Designing a small helical binder for YabP

YabP is a bacterial sporulation protein, and the version targeted here, possibly a single domain, came from Clostridiales Family XVII Incertae Sedis. The site was a patch of strands and adjoining loops, where hydrophobic side chains lay among histidines and charged residues.

Target sequence: MAEDKRPHQLRLVSRQLLEIDGVTHVDSFDDDTIVLATEMGTLAIHGHNLRIQHLDLEHGTFQAAGEFNGLDYSQRRQGKPRTGWQRLLR

Starting design, a three-helix minibinder of 69 residues: PSPAAAFLARFNELRRRRRPDDIEDAKFFFRQFVNILENAPSEEQKEEDLAQLLKELDELVERRRRERQ

Predicted complex (target, then binder):
């Protein structure tokens, strides 16, 4: 049977520390919102003073600190904005 | 700590003072950081690119620190 080493799991401690597994991409980040692509869909995280403390896309792990107000799963399936990033690889 | 963890610590430190130019620079560095994580063709290339990005971030932070002291 399949051994599932990184199921999508989410753990929020005291609304101040958020740990997420099963993350495949970071779609956007600013002070009040983080948008992640996960194995279970796009996840929008809302809060204040959000700081990313850990990100490992190879293992799909993510940790952030701050004041967390909400989490929304979206069912949007759309392409990633990409062109600006690749110009920075020179 | 890993190069990624070290980068995030510096990234968070740069943004702490709420200066507009630091926030703009932090956005630039974060975009490069994510691009490396997503697109590096190997672990060796990823670590090399992250180390270089961290070095550039450290140099900026230190330069701004000296200019503002």

Every structure and outcome described here was computed, and none was measured in an experiment.

In the starting model, the binder's first helix set L8 against target I52 and H54, and F11 against target F29. Binder N12 rested on target R51 and hydrogen-bonded to the backbone of I52. From the second helix, F30 covered target V26, F29 and I52, while L37 met target L55 and L57. Each step made substitutions in the reference, meaning the best design so far, and was compared with it. All substitutions were in the binder.

1. In a word, the prediction for R15→Q + E38→L was worse. In the first helix, R15 had leaned on target F29 and formed a salt bridge with target D31. In the second, E38 had hydrogen-bonded to target H25 and touched L57. Glutamine removed one charge, and leucine removed the other along with any side-chain hydrogen bonding. The variant could not be placed reliably on the target, and neither substitution could be singled out. The starting design remained the reference.

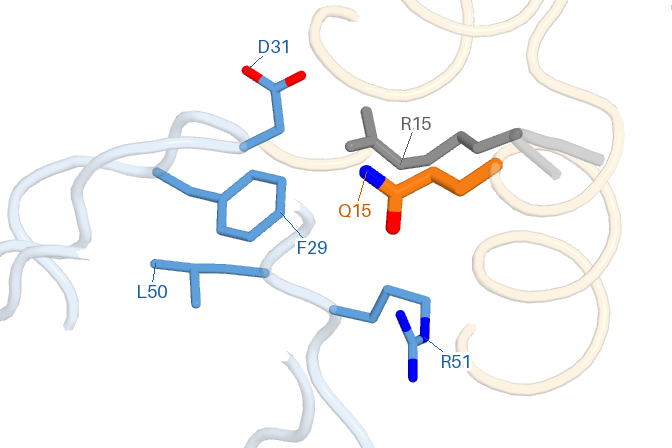
R15→Q near target F29, D31, L50 and R51, with the old side chain gray, the new one orange and the target's residues blue. Here and below, any dashes link polar atoms that lie close in one sampled model; the discussion ignores those that don't recur across predictions.

2. With E43→R + K46→E, predicted binding stayed about where it was. In the third helix, E43 had sat near the like charge of target E58, while K46 formed a salt bridge with it. Afterward R43 made that bridge and E46 had no lasting contact, and binder R31 also lost touch with target W85. Trading one bridge for another plausibly left little net change, and the pair was not kept.

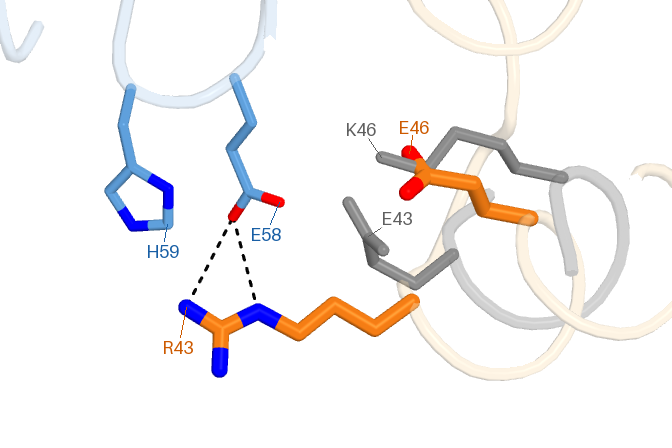
E43→R + K46→E beside target E58 and H59.

3. The R15→I + R19→L variant's predicted engagement with the target intensified greatly. I15 gave up the salt bridge to target D31 but stayed against F29, and binder K27 gained a contact with that same ring. Position 19, in a loop, had no steady partner on the target before or after. A compact hydrophobic side chain may have suited the aromatic surface better than a flexible, charged arginine, though the loop substitution could also have contributed. This design became the reference.

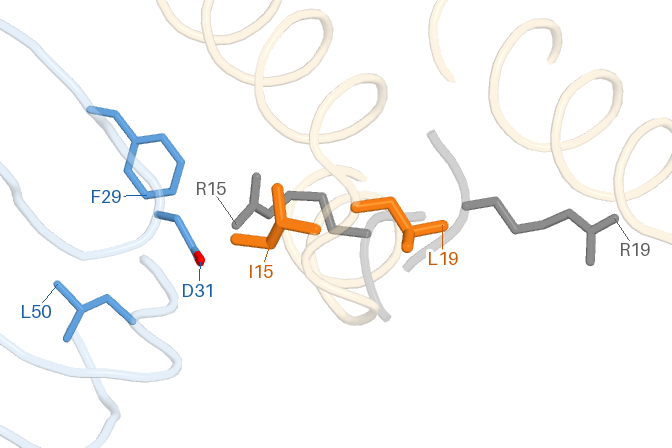
R15→I + R19→L, shown with target F29, D31 and L50.

4. Taken as a pair, V34→L + E38→R appeared to strongly disfavor binding in the model. Both sat in the second helix, where V34 had only grazed target H25, V26, L55 and L57, and E38 had held its hydrogen bond to H25. No dependable complex emerged. Leucine may have crowded a tight spot, or arginine may have been a poor replacement for a hydrogen-bond acceptor. The reference was unchanged.

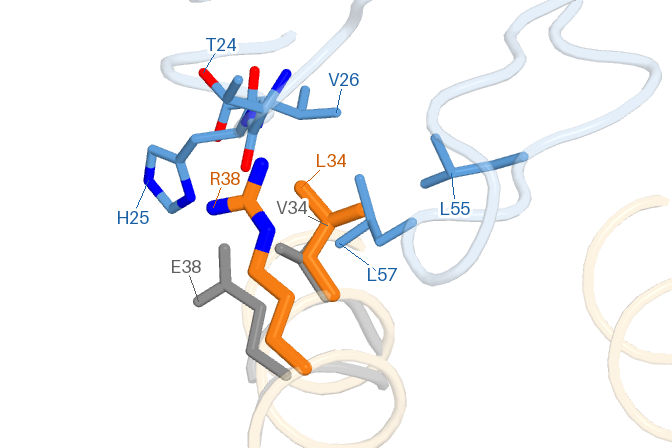
V34→L + E38→R overlaid on the earlier pose, near target H25, V26, L55 and L57.

5. The short verdict on I15→F + K27→E was much worse predicted binding. I15 and K27 had both rested on target F29, from the first and second helices respectively, and the variant's position on the target was uncertain. Phenylalanine added bulk, while glutamate put a negative charge near target D30 and D31. Either could have unsettled the packing around F29, and both were dropped.

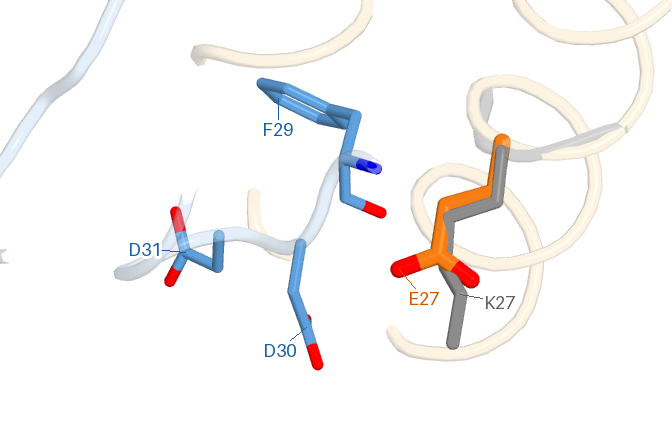
K27→E overlaid on the earlier pose, near target F29, D30 and D31.

6. With A6→E + N12→L, computed binding went down sharply. Both lay in the first helix, but only N12 had engaged the target, through R51 and the backbone of I52. An asparagine amide can satisfy exposed backbone groups on a strand, whereas a leucine side chain cannot. That made N12→L the likelier cause, although there was no trustworthy bound structure to inspect. The pair was discarded.

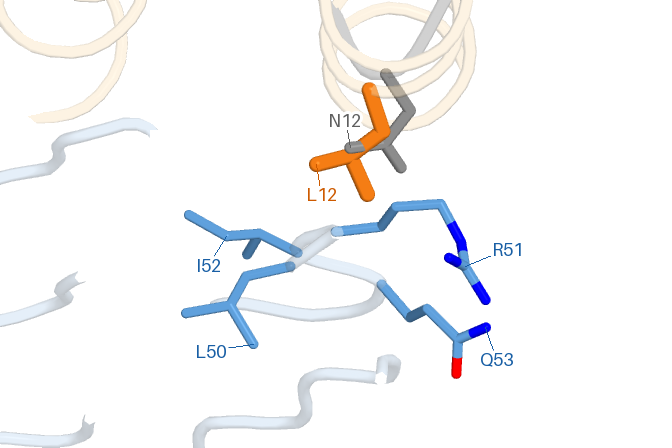
N12→L overlaid on the earlier pose, beside target L50, R51, I52 and Q53.

7. The K27→F + F33→M variant's modelled engagement faded badly. In the second helix, K27 had lain against target F29 and F33 against target L55, and the variant found no convincing placement. A new ring beside F29 might have stacked, but it also removed a positive charge near acidic target residues, while methionine replaced a rigid ring with a flexible chain. The two effects could not be separated, and the reference stood.

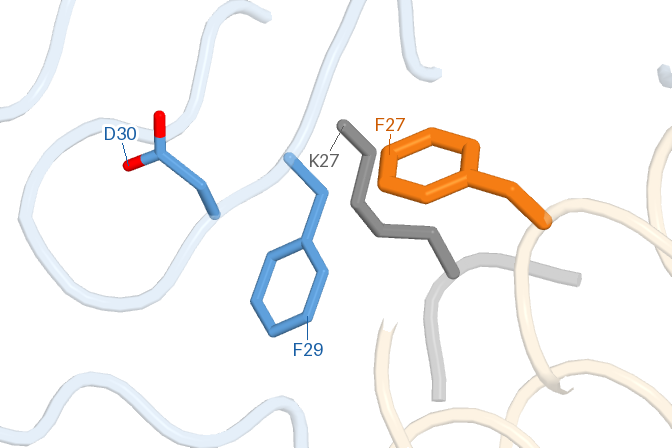
K27→F next to target F29 and D30.

8. Taken together, L8→F + N12→W appeared to weigh heavily against predicted binding. L8 had fitted against target I52 and H54, one helical turn from N12 and its backbone hydrogen bond. With two large aromatics there, the model could not settle on a complex. This face of the first helix may have lain too close to the strand to take the bulk, and the asparagine amide was gone as well. Neither substitution was kept.

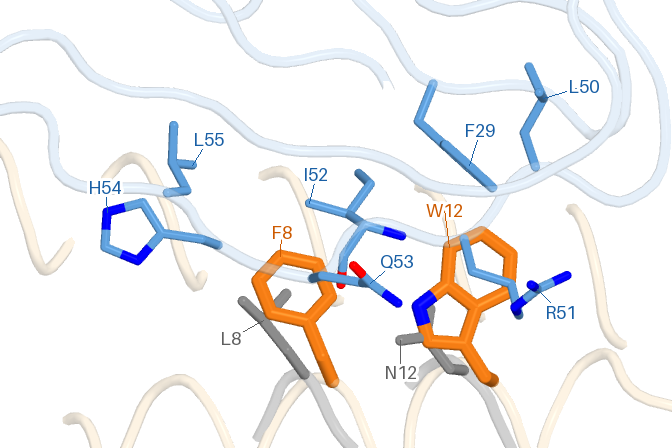
L8→F + N12→W overlaid on the earlier pose, with target F29 and the stretch from L50 to L55.

9. Summed up briefly, I23→K + F33→V was predicted to be far worse. In the second helix, I23 had touched target D31 and F33 had covered target L55. Lysine near an aspartate could in principle form a salt bridge, but no reliable arrangement supported one. Valine, shorter than phenylalanine and less comfortable in a helix, may have left L55 uncovered. The reference stayed.

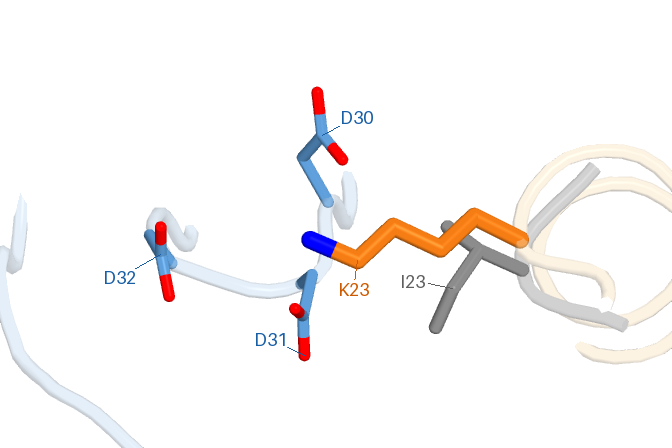
I23→K overlaid on the earlier pose, near target D30, D31 and D32.

10. With N12→L + R31→E, expected binding fell steeply. Binder R31, in the second helix, had only brushed target D27, though a glutamate there could have been repelled by it. Leucine again removed the amide that bonded to the backbone of target I52, and again the complex was poorly defined. Two setbacks with different partners strengthened the case for N12 without proving it, and the pair was set aside.

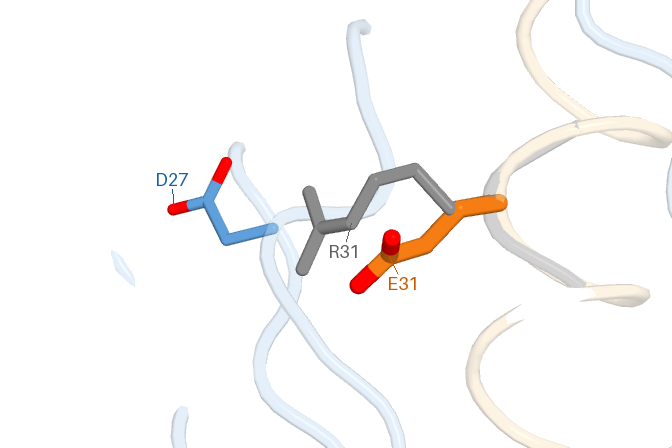
R31→E overlaid on the earlier pose, beside target D27.

11. The I23→Y + E38→I variant's predicted hold on the target weakened greatly. I23 had sat against target D31, and E38 against target H25 and L57, but the new side chains could not be located with confidence. Isoleucine could not reproduce the hydrogen bond to H25, and tyrosine may have been too large for position 23. Neither was carried forward.

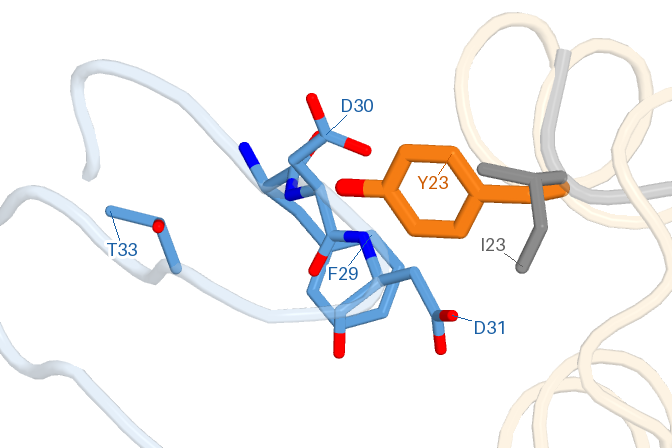
I23→Y overlaid on the earlier pose, near target F29, D30, D31 and T33.

12. As a pair, K27→Q + V34→L appeared strongly unfavorable to computed binding. K27 had rested on target F29, while V34 had skimmed the surface around target V26 and L55. No clear binding mode remained. V34→L had now featured in two large losses, consistent with limited room, although removing the lysine's charge near target D30 was also a plausible cause. The reference held.

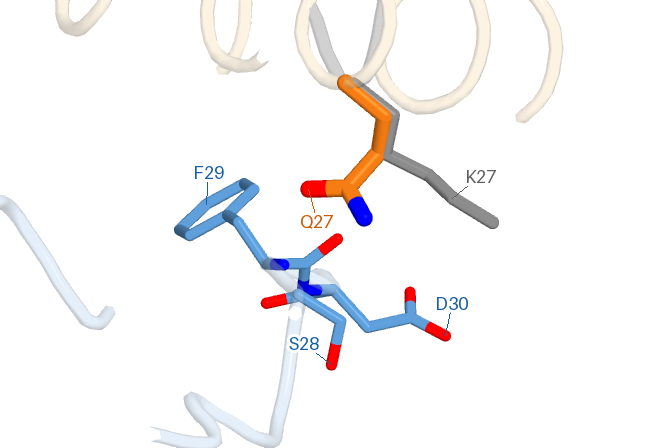
K27→Q overlaid on the earlier pose, beside target S28, F29 and D30.

13. In short, the forecast for I15→F + L60→A was much worse. I15 had contacted target F29, whereas L60, in the third helix, had no steady target contact. Like the earlier I15→F variant, this one lacked a credible docked position, suggesting that a ring fitted poorly there. Alanine might also have loosened the binder's own helical packing. Both were dropped.

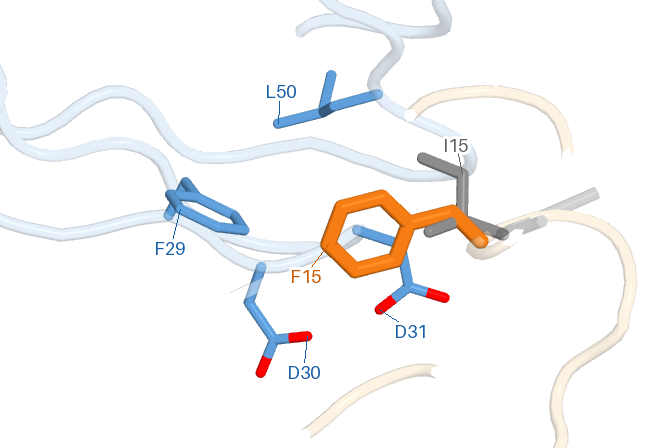
I15→F among target F29, D30, D31 and L50.

14. With L8→Y + I23→Y, predicted binding dropped a long way. The binder also sat differently. Where L8 had met target I52 and H54, Y8 lay on L55, D56 and L57. Where I23 had met target D31, Y23 touched R51 and hydrogen-bonded to the backbone of I52. The tyrosines may have been too bulky for the original fit, and their new contacts apparently did not compensate. The reference was retained.

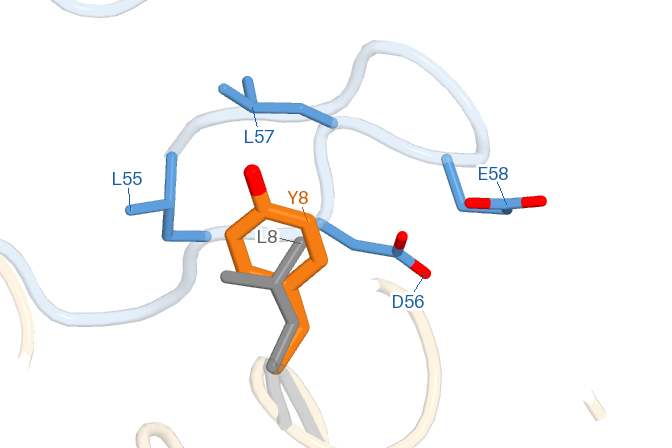
L8→Y with the old binder overlaid on the new pose, near target L55, D56, L57 and E58.

15. The K46→R + L60→V variant's modelled engagement grew much stronger. Neither third-helix position had a steady target contact in the reference, where K46 no longer held its original salt bridge. Afterward R46 only just reached target E58, and V60 still had no steady partner. These contacts did not explain so large a gain, and an effect on the binder's own shape was only a possibility. Both substitutions entered the new reference.

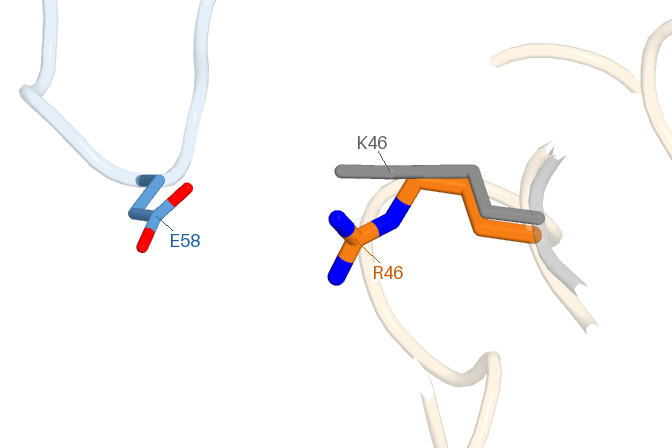
K46→R beside target E58.

16. Taken together, I23→V + E38→K appeared to strongly disfavor binding in the prediction. The shorter V23 lost contact with target D31, and K38 lay against target H25 and L57 without the hydrogen bond that glutamate had made. Elsewhere, binder K27 no longer pressed on target D30, and binder F30 came away from target F29. The second helix seemed to have loosened along its length, and the pair was not kept.

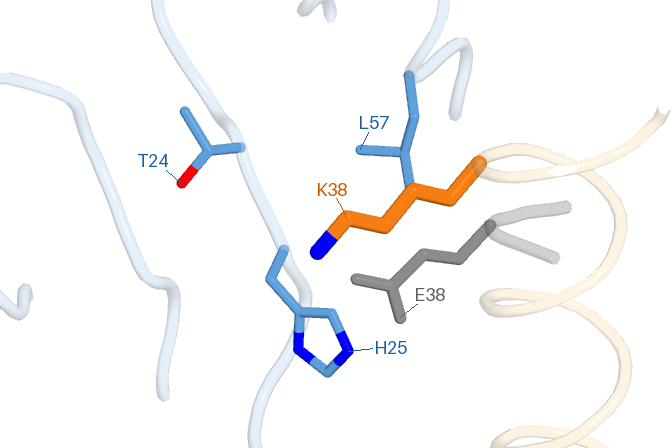
E38→K near target T24, H25 and L57.

17. Put simply, Q32→K + E38→K was predicted to be far worse. Q32, in the second helix, had made no lasting target contact, while E38 had supplied the hydrogen bond to target H25. The variant had no reliable placement. Suspicion fell mainly on E38→K, since every replacement of this glutamate had accompanied a loss, although none was tested alone. The reference did not change.

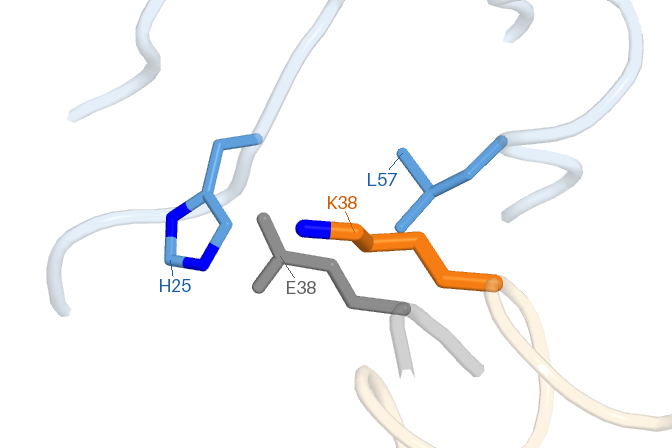
E38→K beside target H25 and L57.

The best design came from step 15 and carried R15→I + R19→L + K46→R + L60→V. Its predicted binding was far better than that of the start, and its interface was modelled with confidence.

Final sequence: PSPAAAFLARFNELIRRRLPDDIEDAKFFFRQFVNILENAPSEEQREEDLAQLLKELDEVVERRRRERQ

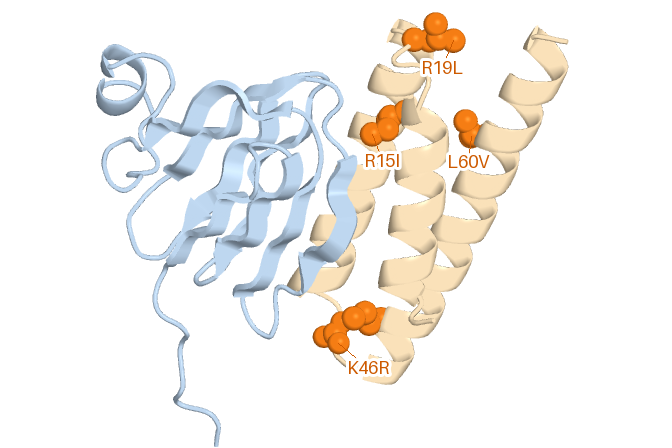
The whole final complex, with the target pale blue, the binder pale orange and the side chains that differ from the start as orange spheres.

The predictions favored a binder that covered the target's hydrophobic strand residues with closely fitting side chains from its first two helices. In the final model, binder F11 and F30 supplied rings against target F29 and I52, with F30 also reaching V26 and L55. Binder L8 met target I52 and H54, binder F33 and L37 covered target L55, and L37 extended to L57. At binder position 15, the favored designs had a compact, branched isoleucine against target F29.

Around that core, the predictions favored specific polar partners: an amide at binder N12 for the backbone of target I52, and a carboxylate at binder E38 for target H25. Positive side chains met the acidic patch, with binder K27 bridging to target D30 and binder R18 to target D31, which binder I23 also touched. R18, though never substituted, also ended up hydrogen-bonded to target N49 and L50. Binder L19, R46 and V60 came with the gains but made little or no contact, so their roles remained unresolved.

What the predictions disfavored were variants with aromatics at binder positions 8, 12, 15 or 23, leucine at 34, or any of the tested replacements for N12, I23, K27, F33 and E38. Because substitutions always came in pairs, these cautions were firmest where a loss recurred with different partners, as it did at N12, I23, K27 and E38.